# Antibody variants against the exodeoxyribonuclease 7 small subunit

The surface this antibody Fv covers is mostly helical, with adjoining loops, and mixes charged, polar and hydrophobic side chains. It belongs to the small subunit of exodeoxyribonuclease 7 from Chloroflexota. All structures and all effects of sequence changes are computed predictions, not measurements.

Target sequence: MATQALDNLTFEEAYAQLETIVGKLEGSNLALDESLALFEQGQALAAYCQKLLEGAELRVTQLTGDTSGFQALDE

Starting Fv: VH: EVQLVESGGGLVQPGGSLRLSCAASGFTFSDYDMNWVRQAPGKGLEWVSWINKNGGATYYADSVKGRFTISRDNAKNSLSLQMNSLRDEDTAVYYCARLDLSKDYGDGDVWGQGTTVTVSS VL: DIQMTQSPSSVSASVGDRVTITCRASQGILSFLAWYQQKPGKAPKFLIYAASNLASGVPSRFSGSGSGTDFTLTISSLQPEDFATYYCLQDYFTRLTFGGGTKVEIK

Structure prediction before any mutation:
């Protein structure tokens, strides 16, 4: 599985890779098991993109008034 | 005809910089991701860098990350590789390549003839 | 990154021989593997895409097979013009990786 490769990607890189996977699914005549495996990788990338977006929302919340100490990010 | 032409290679001292250029013609450049691939004398092919079709994302081999910058200008049909802090091991022929490995576009691969970079004292 | 291990590193064979070159990926890449031929002083030439499909203009003596992690390029009847170095390339991830190459020498 390619799970560890995702840890190195910025949101823009992950999104571009997701676009590439969509293109392969739309433009290629793949076997069913290959399409399913590629779709699963796309889902992992989408989840990773969502994780990065949730981190950005947290930072925006912190900037709008959160004064948490250094010991833990907000809790 | 579909063509890629590299330029900008030459002799440079370690620590120096070079900028490679690649002129694309005969196809809609902005529809394709682009790559740089290099080959040191007597060695195999090594992928160097990739840029997606709109320029919004890039990847680099670990050996060049932080020193090389890939960029593109879709209005000018050009691809570039800025190479800084060059080392002896960066000596190679550098190829500009459009890879169509799935044949989704139907146009196939396009490689330039390469430009030679020599890093030596 | 995905490592591509190619074997053998070189092979000597006679015209008419069957030559088999293998490439192994460090993790599954489905069928997203290409094969390239390179002659001295030239840019690589695209031979096979998606593990088993011949590129346009490639002679039928070339064939590819495999999926997942194990892939094979076969030249069914070696010709003098097939003297070259052969590389596999994975394109499953955007960070592409080549195999180390196999030099085919004709004797």
């Amino acid at each position: 599985m390619a799970t560890q490769a995702l840890d190195n990607l910025t949101f823009e890189e992950a999104y571009a890779q997701l676009e590439t996977i969509v293109g392969k699914l739309e433009g290629s005549n793949l076997a069913l098991d290959e399409s399913l495996a590629l779709f699963e990788q796309g889902q992992a990338l989408a989840a990773y993109c969502q994780k990065l977006l949730e981190g950005a929302e947290l930072r925006v919340t912190q900037l709008t008034g959160d004064t948490s100490g250094f010991q833990a990010l907000d809790e | 005809e579909v063509q890629l032409v590299e330029s900008g290679g030459g002799l440079v001292q370690p620590g120096g910089s070079l900028r490679l250029s690649c002129a694309a013609s005969g196809f809609t450049f902005s529809d394709y991701d682009m790559n740089w691939v290099r080959q040191a004398p007597g060695k195999g092919l090594e992928w160097v860098s990739w840029i997606n079709k709109n320029g919004g994302a890039t990847y680099y081999a670990d050996s060049v990350k932080g020193r090389f910058t890939i960029s593109r200008d879709n209005a000018k049909n050009s691809l570039s590789l800025q190479m800084n802090s060059l080392r002896d091991e960066d000596t190679a022929v550098y190829y500009c390549a459009r890879l169509d490995l799935s044949k989704d576009y139907g146009d196939g691969d396009v490689w330039g003839q390469g430009t030679t970079v020599t890093v030596s004292s | 990154d995905i490592q591509m291990t190619q074997s053998p590193s070189s092979v000597s064979a006679s015209v008419g021989d069957r030559v088999t070159i293998t490439c192994r990926a460090s993790q599954g890449i489905l069928s997203f593997l290409a094969w390239y031929q390179q002659k001295p002083g030239k840019a690589p030439k695209f031979l096979i895409y998606a593990a088993s499909n011949l590129a346009s203009g490639v002679p039928s003596r070339f064939s590819g097979s495999g999926s997942g992690t194990d892939f094979t390029l076969t030249i069914s009847s070696l010709q003098p013009e097939d003297f070259a170095t052969y590389y596999c390339l994975q394109d499953y991830f955007t960070r592409l990786t080549f195999g180390g190459g196999t030099k085919v020498e004709i004797k």

Numbering is sequential along each chain and follows no antibody scheme. Binder residues are labelled heavy or light, and all others are the target's. Each mutant is built on, and compared with, the best design so far, called the current lead.

## Light CDR3 and CDR1

The first mutant modeled is light F93W, and it appears to enhance binding. The starting design cannot be placed reliably on the target, whereas light W93 nestles against Q4, L9, Q17, Q41 and L45. The larger indole ring plausibly spans these leucines and glutamines better than a phenyl ring does. This mutant becomes the current lead.

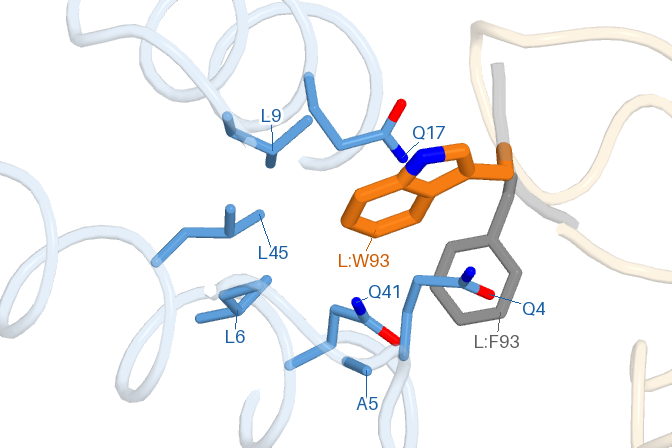
Light F93W, with the old side chain gray, the new one orange, and target residues including Q4, L9, Q17, Q41 and L45 blue. Throughout, dashed lines are the polar contacts of just the one model drawn; some don't hold up in repeat predictions, and the text doesn't count them.

Swapping in light L30S and light T94H is expected to leave a far weaker binder. In the current lead, light L30 rests on E34 and A37, and light T94 hydrogen-bonds to Q17. The mutant has no dependable pose. Serine may offer too little nonpolar surface, or histidine may fit poorly beside Q17. Neither is kept.

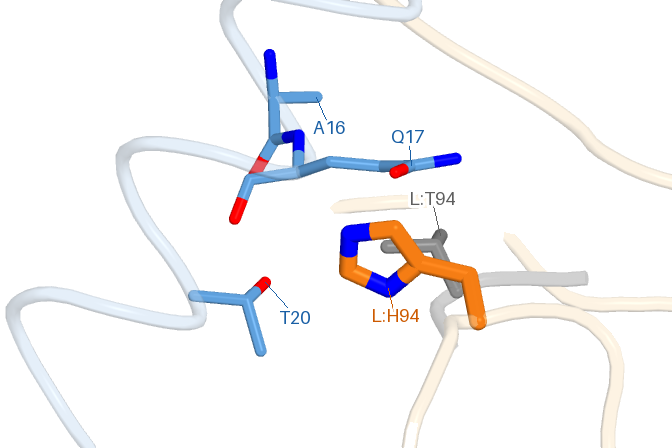
Light T94H beside target A16, Q17 and T20.

Grafting light S31K, light F32I and light Y92Q onto the current lead loosens its predicted grip. Beforehand, light S31 hydrogen-bonds to E34, light F32 lies against target K24, L30 and L38, and light Y92 hydrogen-bonds to Q41. Afterwards, the placement is uncertain. Losing the aromatic rings or the small hydrogen-bonding serine could each contribute, and the lead stays.

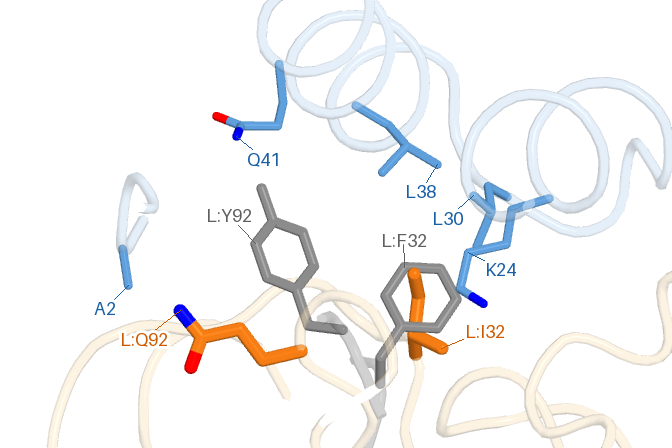
Light F32I and light Y92Q with target K24, L30, L38 and Q41.

## Heavy CDR2 at the rim

The heavy G56K variant probably binds about as strongly as the current lead. Glycine and lysine alike only graze E12. An opposite charge nearby does not guarantee a salt bridge, and the substitution is not carried forward.

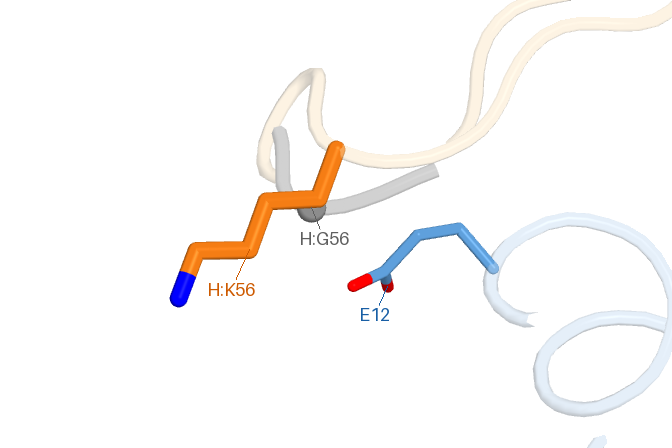
Heavy G56K near target E12.

## The heavy loops and light CDR3

Modeled next are heavy K103R and light R95P, which together appear to enhance binding greatly. Heavy K103 has no stable partner, but arginine lies against target L30 and forms a salt bridge with E34, as suits its broad, charged guanidinium group. Light position 95 makes no lasting contact before or after, so any effect of proline may come from stiffening the loop.

Elsewhere, heavy W50 gains packing on T20, and heavy A57 on Y15 and A16. Heavy Y59 and light W93 both leave L9, and light T94 loses a hydrogen bond to Q17. The credit cannot be divided between the substitutions, and both enter the current lead.

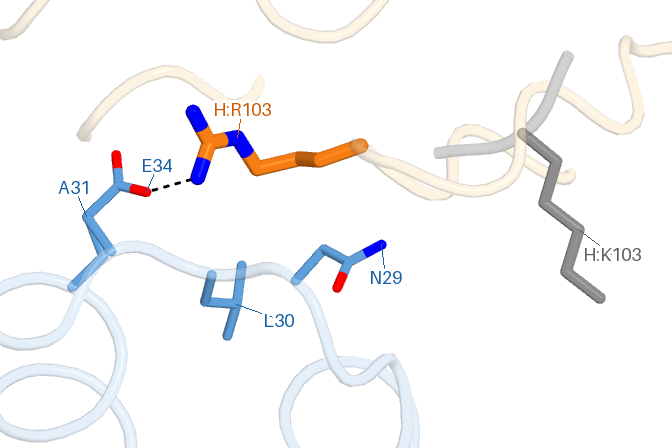
Heavy K103R near target L30 and E34, with the old binder laid onto the new pose.

Swapping in heavy W50M and light Y92L is predicted to weaken binding sharply. In the current lead, heavy W50 covers A16 and T20, while light Y92 touches L38 and makes a backbone hydrogen bond to K24. No trustworthy pose emerges for the mutant, which is dropped. Both replacements are hydrophobic, so ring shape may matter at one or both sites.

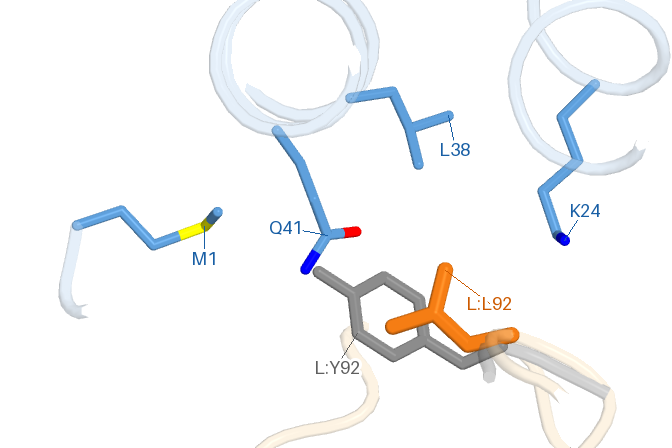
Light Y92L near target K24, L38 and Q41, with the mutant laid onto the earlier design's pose.

Grafting on heavy D104T, heavy Y105D and light T94L improves the computed grip. Heavy position 104 trades a hydrogen bond to the N29 backbone for packing on G27, a contact that heavy position 105 gives up. Light L94 keeps the backbone hydrogen bond to Q17 and adds packing against A16, Q17 and T20, whose methyl and methylene groups plausibly suit leucine.

Heavy L101 also reaches T20, and heavy S102 bonds to the G23 backbone. All three substitutions join the current lead, with their separate contributions unknown.

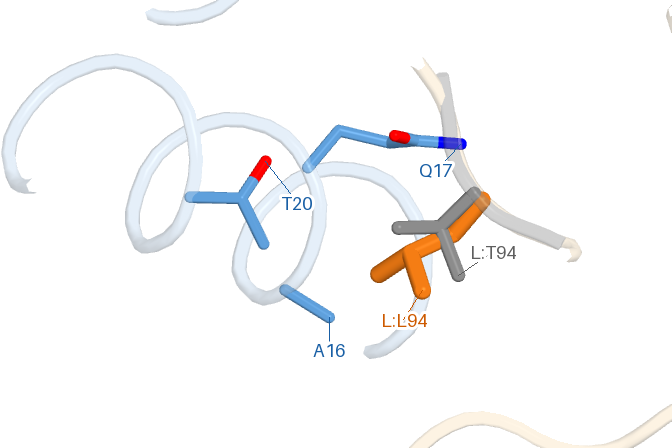
Light T94L with target A16, Q17 and T20.

## Heavy position 59 and the surrounding interface

The heavy Y59F variant probably binds about as well as the current lead. Either ring lies across E13, A16 and Q17, which suggests that the hydroxyl is dispensable. The lead keeps tyrosine.

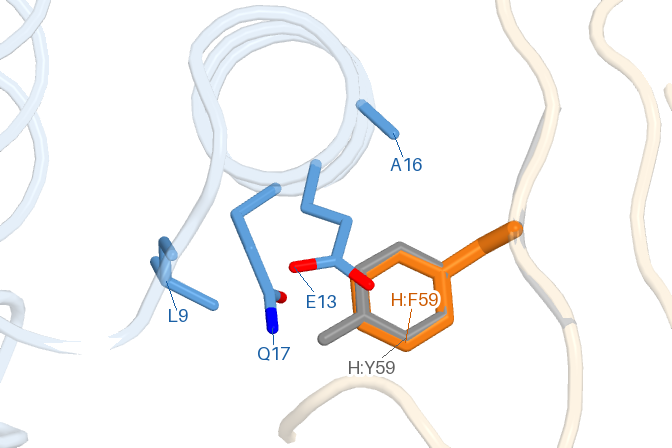
Heavy Y59F with target E13, A16 and Q17.

When heavy Y59K and light Y92D are modeled together, they appear to impair binding severely. Lysine retains E13 but loses A16 and Q17. Light Y92 in the current lead contacts Q4 and L38 and hydrogen-bonds to the A2 backbone, whereas aspartate makes only backbone hydrogen bonds, keeping that to K24 and adding one to Q17.

Light Q27 gains contact with A2, but the bonds from heavy N52 to E19 and heavy S102 to G23 disappear. Charged side chains seem poor substitutes for one or both rings, and neither is kept.

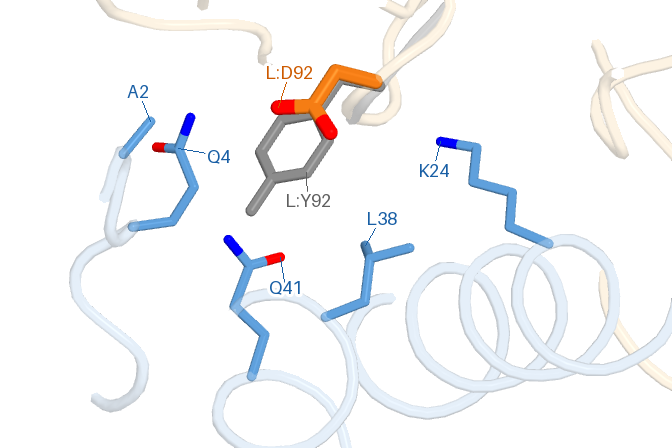
Light Y92D among target A2, Q4, K24 and L38.

Swapping in heavy A57P and light D91Y is expected to give a much weaker binder. Heavy A57 sits against Y15 and A16, while proline finds no steady contact. Light position 91 loses its backbone hydrogen bond to K24 and merely brushes T3 and Q4. The pose shifts, and heavy CDR3 lets go of T20, G23 and G27. Proline's rigidity or tyrosine's bulk could be responsible, and the lead is unchanged.

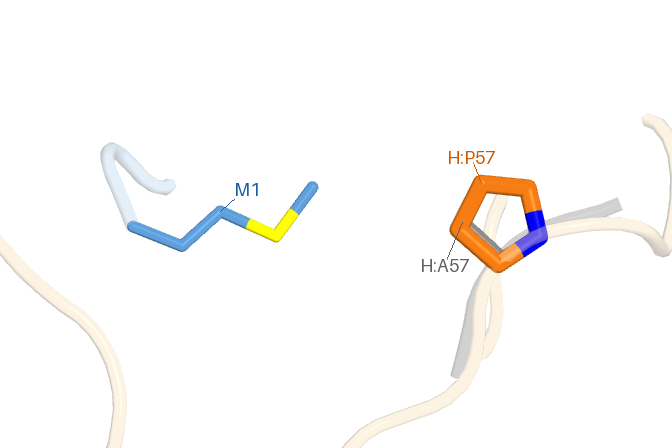
Heavy A57P with target M1, the old binder laid onto the new pose.

Grafting light D91L alone onto the current lead leaves its predicted grip essentially unchanged. The backbone hydrogen bond to K24 survives, so the acidic side chain appears unnecessary. Heavy R103 regains the E34 salt bridge, which is absent in the current lead, while light F32 loses target L30. The substitution is not adopted.

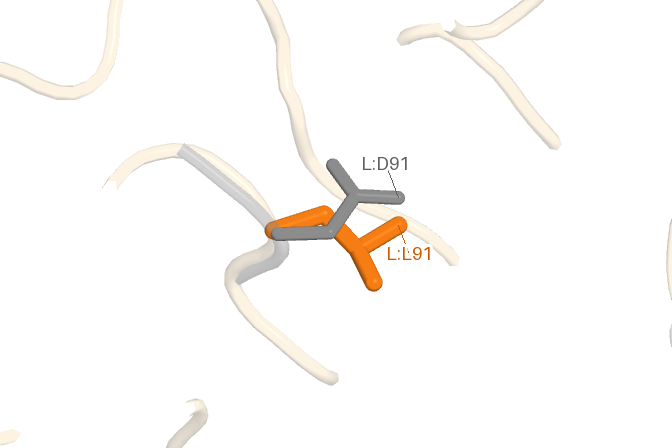
Light D91L, with no target residue close enough to be drawn.

The variant with heavy Y59H, heavy R103S and light L94W probably binds far less strongly. Histidine only skims A16 and T20, in place of tyrosine's packing on E13, A16 and Q17. Heavy position 103 loses just a glancing contact with S28. Light W94 holds Q17 and T20 and adds a hydrogen bond to T20, but gives up A16.

Heavy W50 also loses A16 and T20, and heavy N52 loses E19. The changes along this helix may displace heavy CDR2, and the mutant is set aside.

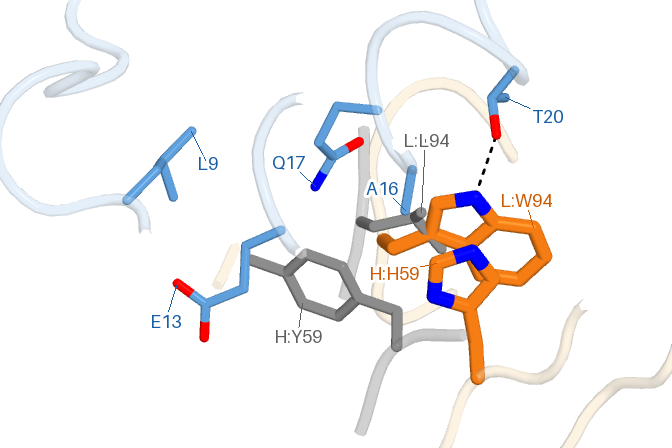
Light L94W and heavy Y59H with target E13, A16, Q17 and T20.

## Heavy CDR1

The substitution modeled here is heavy D31N, and it appears to leave binding about the same. Neither side chain engages the target consistently, which likely explains why removing the charge matters little. The lead keeps aspartate.

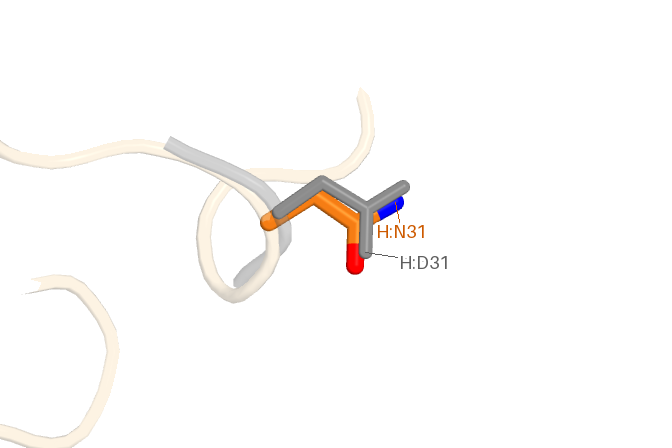
Heavy D31N, with no target residue near enough to show.

## Light CDR3 and the heavy CDR2 rim

Swapping in heavy G56H and light Y92P is predicted to leave a weaker binder. Heavy position 56 loses only a faint contact with Y15. Light P92 settles on T20 and K24, with a backbone hydrogen bond to T20, and abandons tyrosine's partners A2, Q4 and L38.

Heavy CDR3 gains contacts with K24 and N29 while losing others with T20 and G23, and heavy Y59 leaves Q17. The lost ring is a plausible cause, though this mutant does not isolate it. The current lead stays.

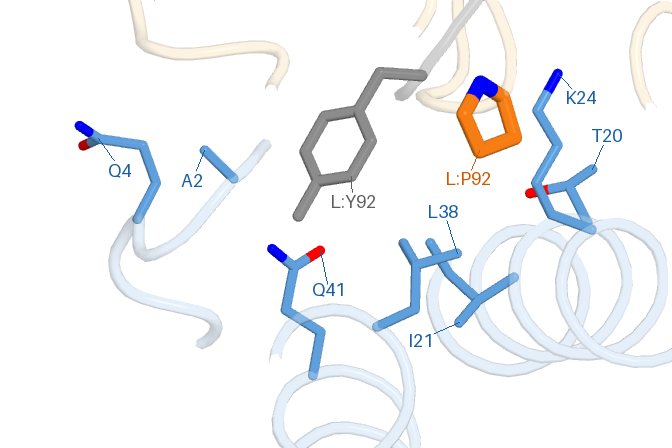
Light Y92P among target A2, Q4, T20, K24 and L38.

Grafting on light Y92L, light W93F and light L94G greatly loosens the modeled grip. Leucine touches only K24, losing A2, Q4 and L38. Phenylalanine keeps Q4 and Q41 and adds A2, but misses tryptophan's L6, Q17 and L45. Glycine preserves the backbone hydrogen bond to Q17 with none of leucine's packing. Heavy L101 also leaves T20, and light Q27 loses its bond to Q4. Shrinking these neighbours together seems to strip the loop of useful surface, and none is kept.

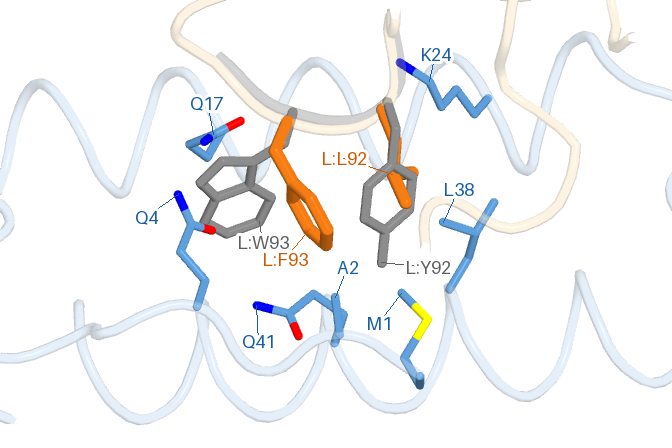
Light W93F and light Y92L with target A2, Q4, Q17, K24, L38 and Q41.

## The whole interface

The best design in the series carries heavy K103R, D104T and Y105D with light F93W, T94L and R95P. It has a confidently modeled interface and is predicted to bind far better than the start.

Its sequence: VH: EVQLVESGGGLVQPGGSLRLSCAASGFTFSDYDMNWVRQAPGKGLEWVSWINKNGGATYYADSVKGRFTISRDNAKNSLSLQMNSLRDEDTAVYYCARLDLSRTDGDGDVWGQGTTVTVSS VL: DIQMTQSPSSVSASVGDRVTITCRASQGILSFLAWYQQKPGKAPKFLIYAASNLASGVPSRFSGSGSGTDFTLTISSLQPEDFATYYCLQDYWLPLTFGGGTKVEIK

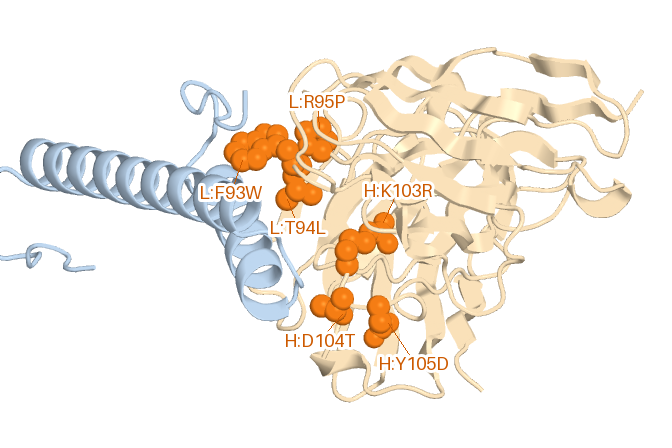
The final complex, with the target pale blue, the binder pale orange, and side chains that differ from the start as orange spheres.

The predictions favor a light CDR3 with broad packing surfaces. Tryptophan at light 93, against Q4, L6, Q17, Q41 and L45, is the only gain shown by a lone substitution. Tyrosine at light 92 and leucine at light 94 are also favored, on evidence from combined substitutions. In light CDR1, the preferred design keeps hydrophobic light L30 and light F32 around L38, with the small, polar light S31 bonded to E34.

On the heavy chain, the predictions favor aromatic rings at positions 50 and 59 and a small alanine at 57, all gathered around target A16. Heavy N52 bonds to E19, and the framework residue heavy K65 pairs with E13. Heavy L101, S102 and T104 follow the target from T20 to S28. Arginine at heavy 103 and proline at light 95 are favored as a pair, although the arginine's salt bridge comes and goes.

The models tolerate heavy D31N, G56K and Y59F and light D91L without clear benefit. They disfavor combinations that replace interface rings with charged or aliphatic side chains, put proline at heavy 57 or light 92, or make light 94 much larger or smaller than leucine.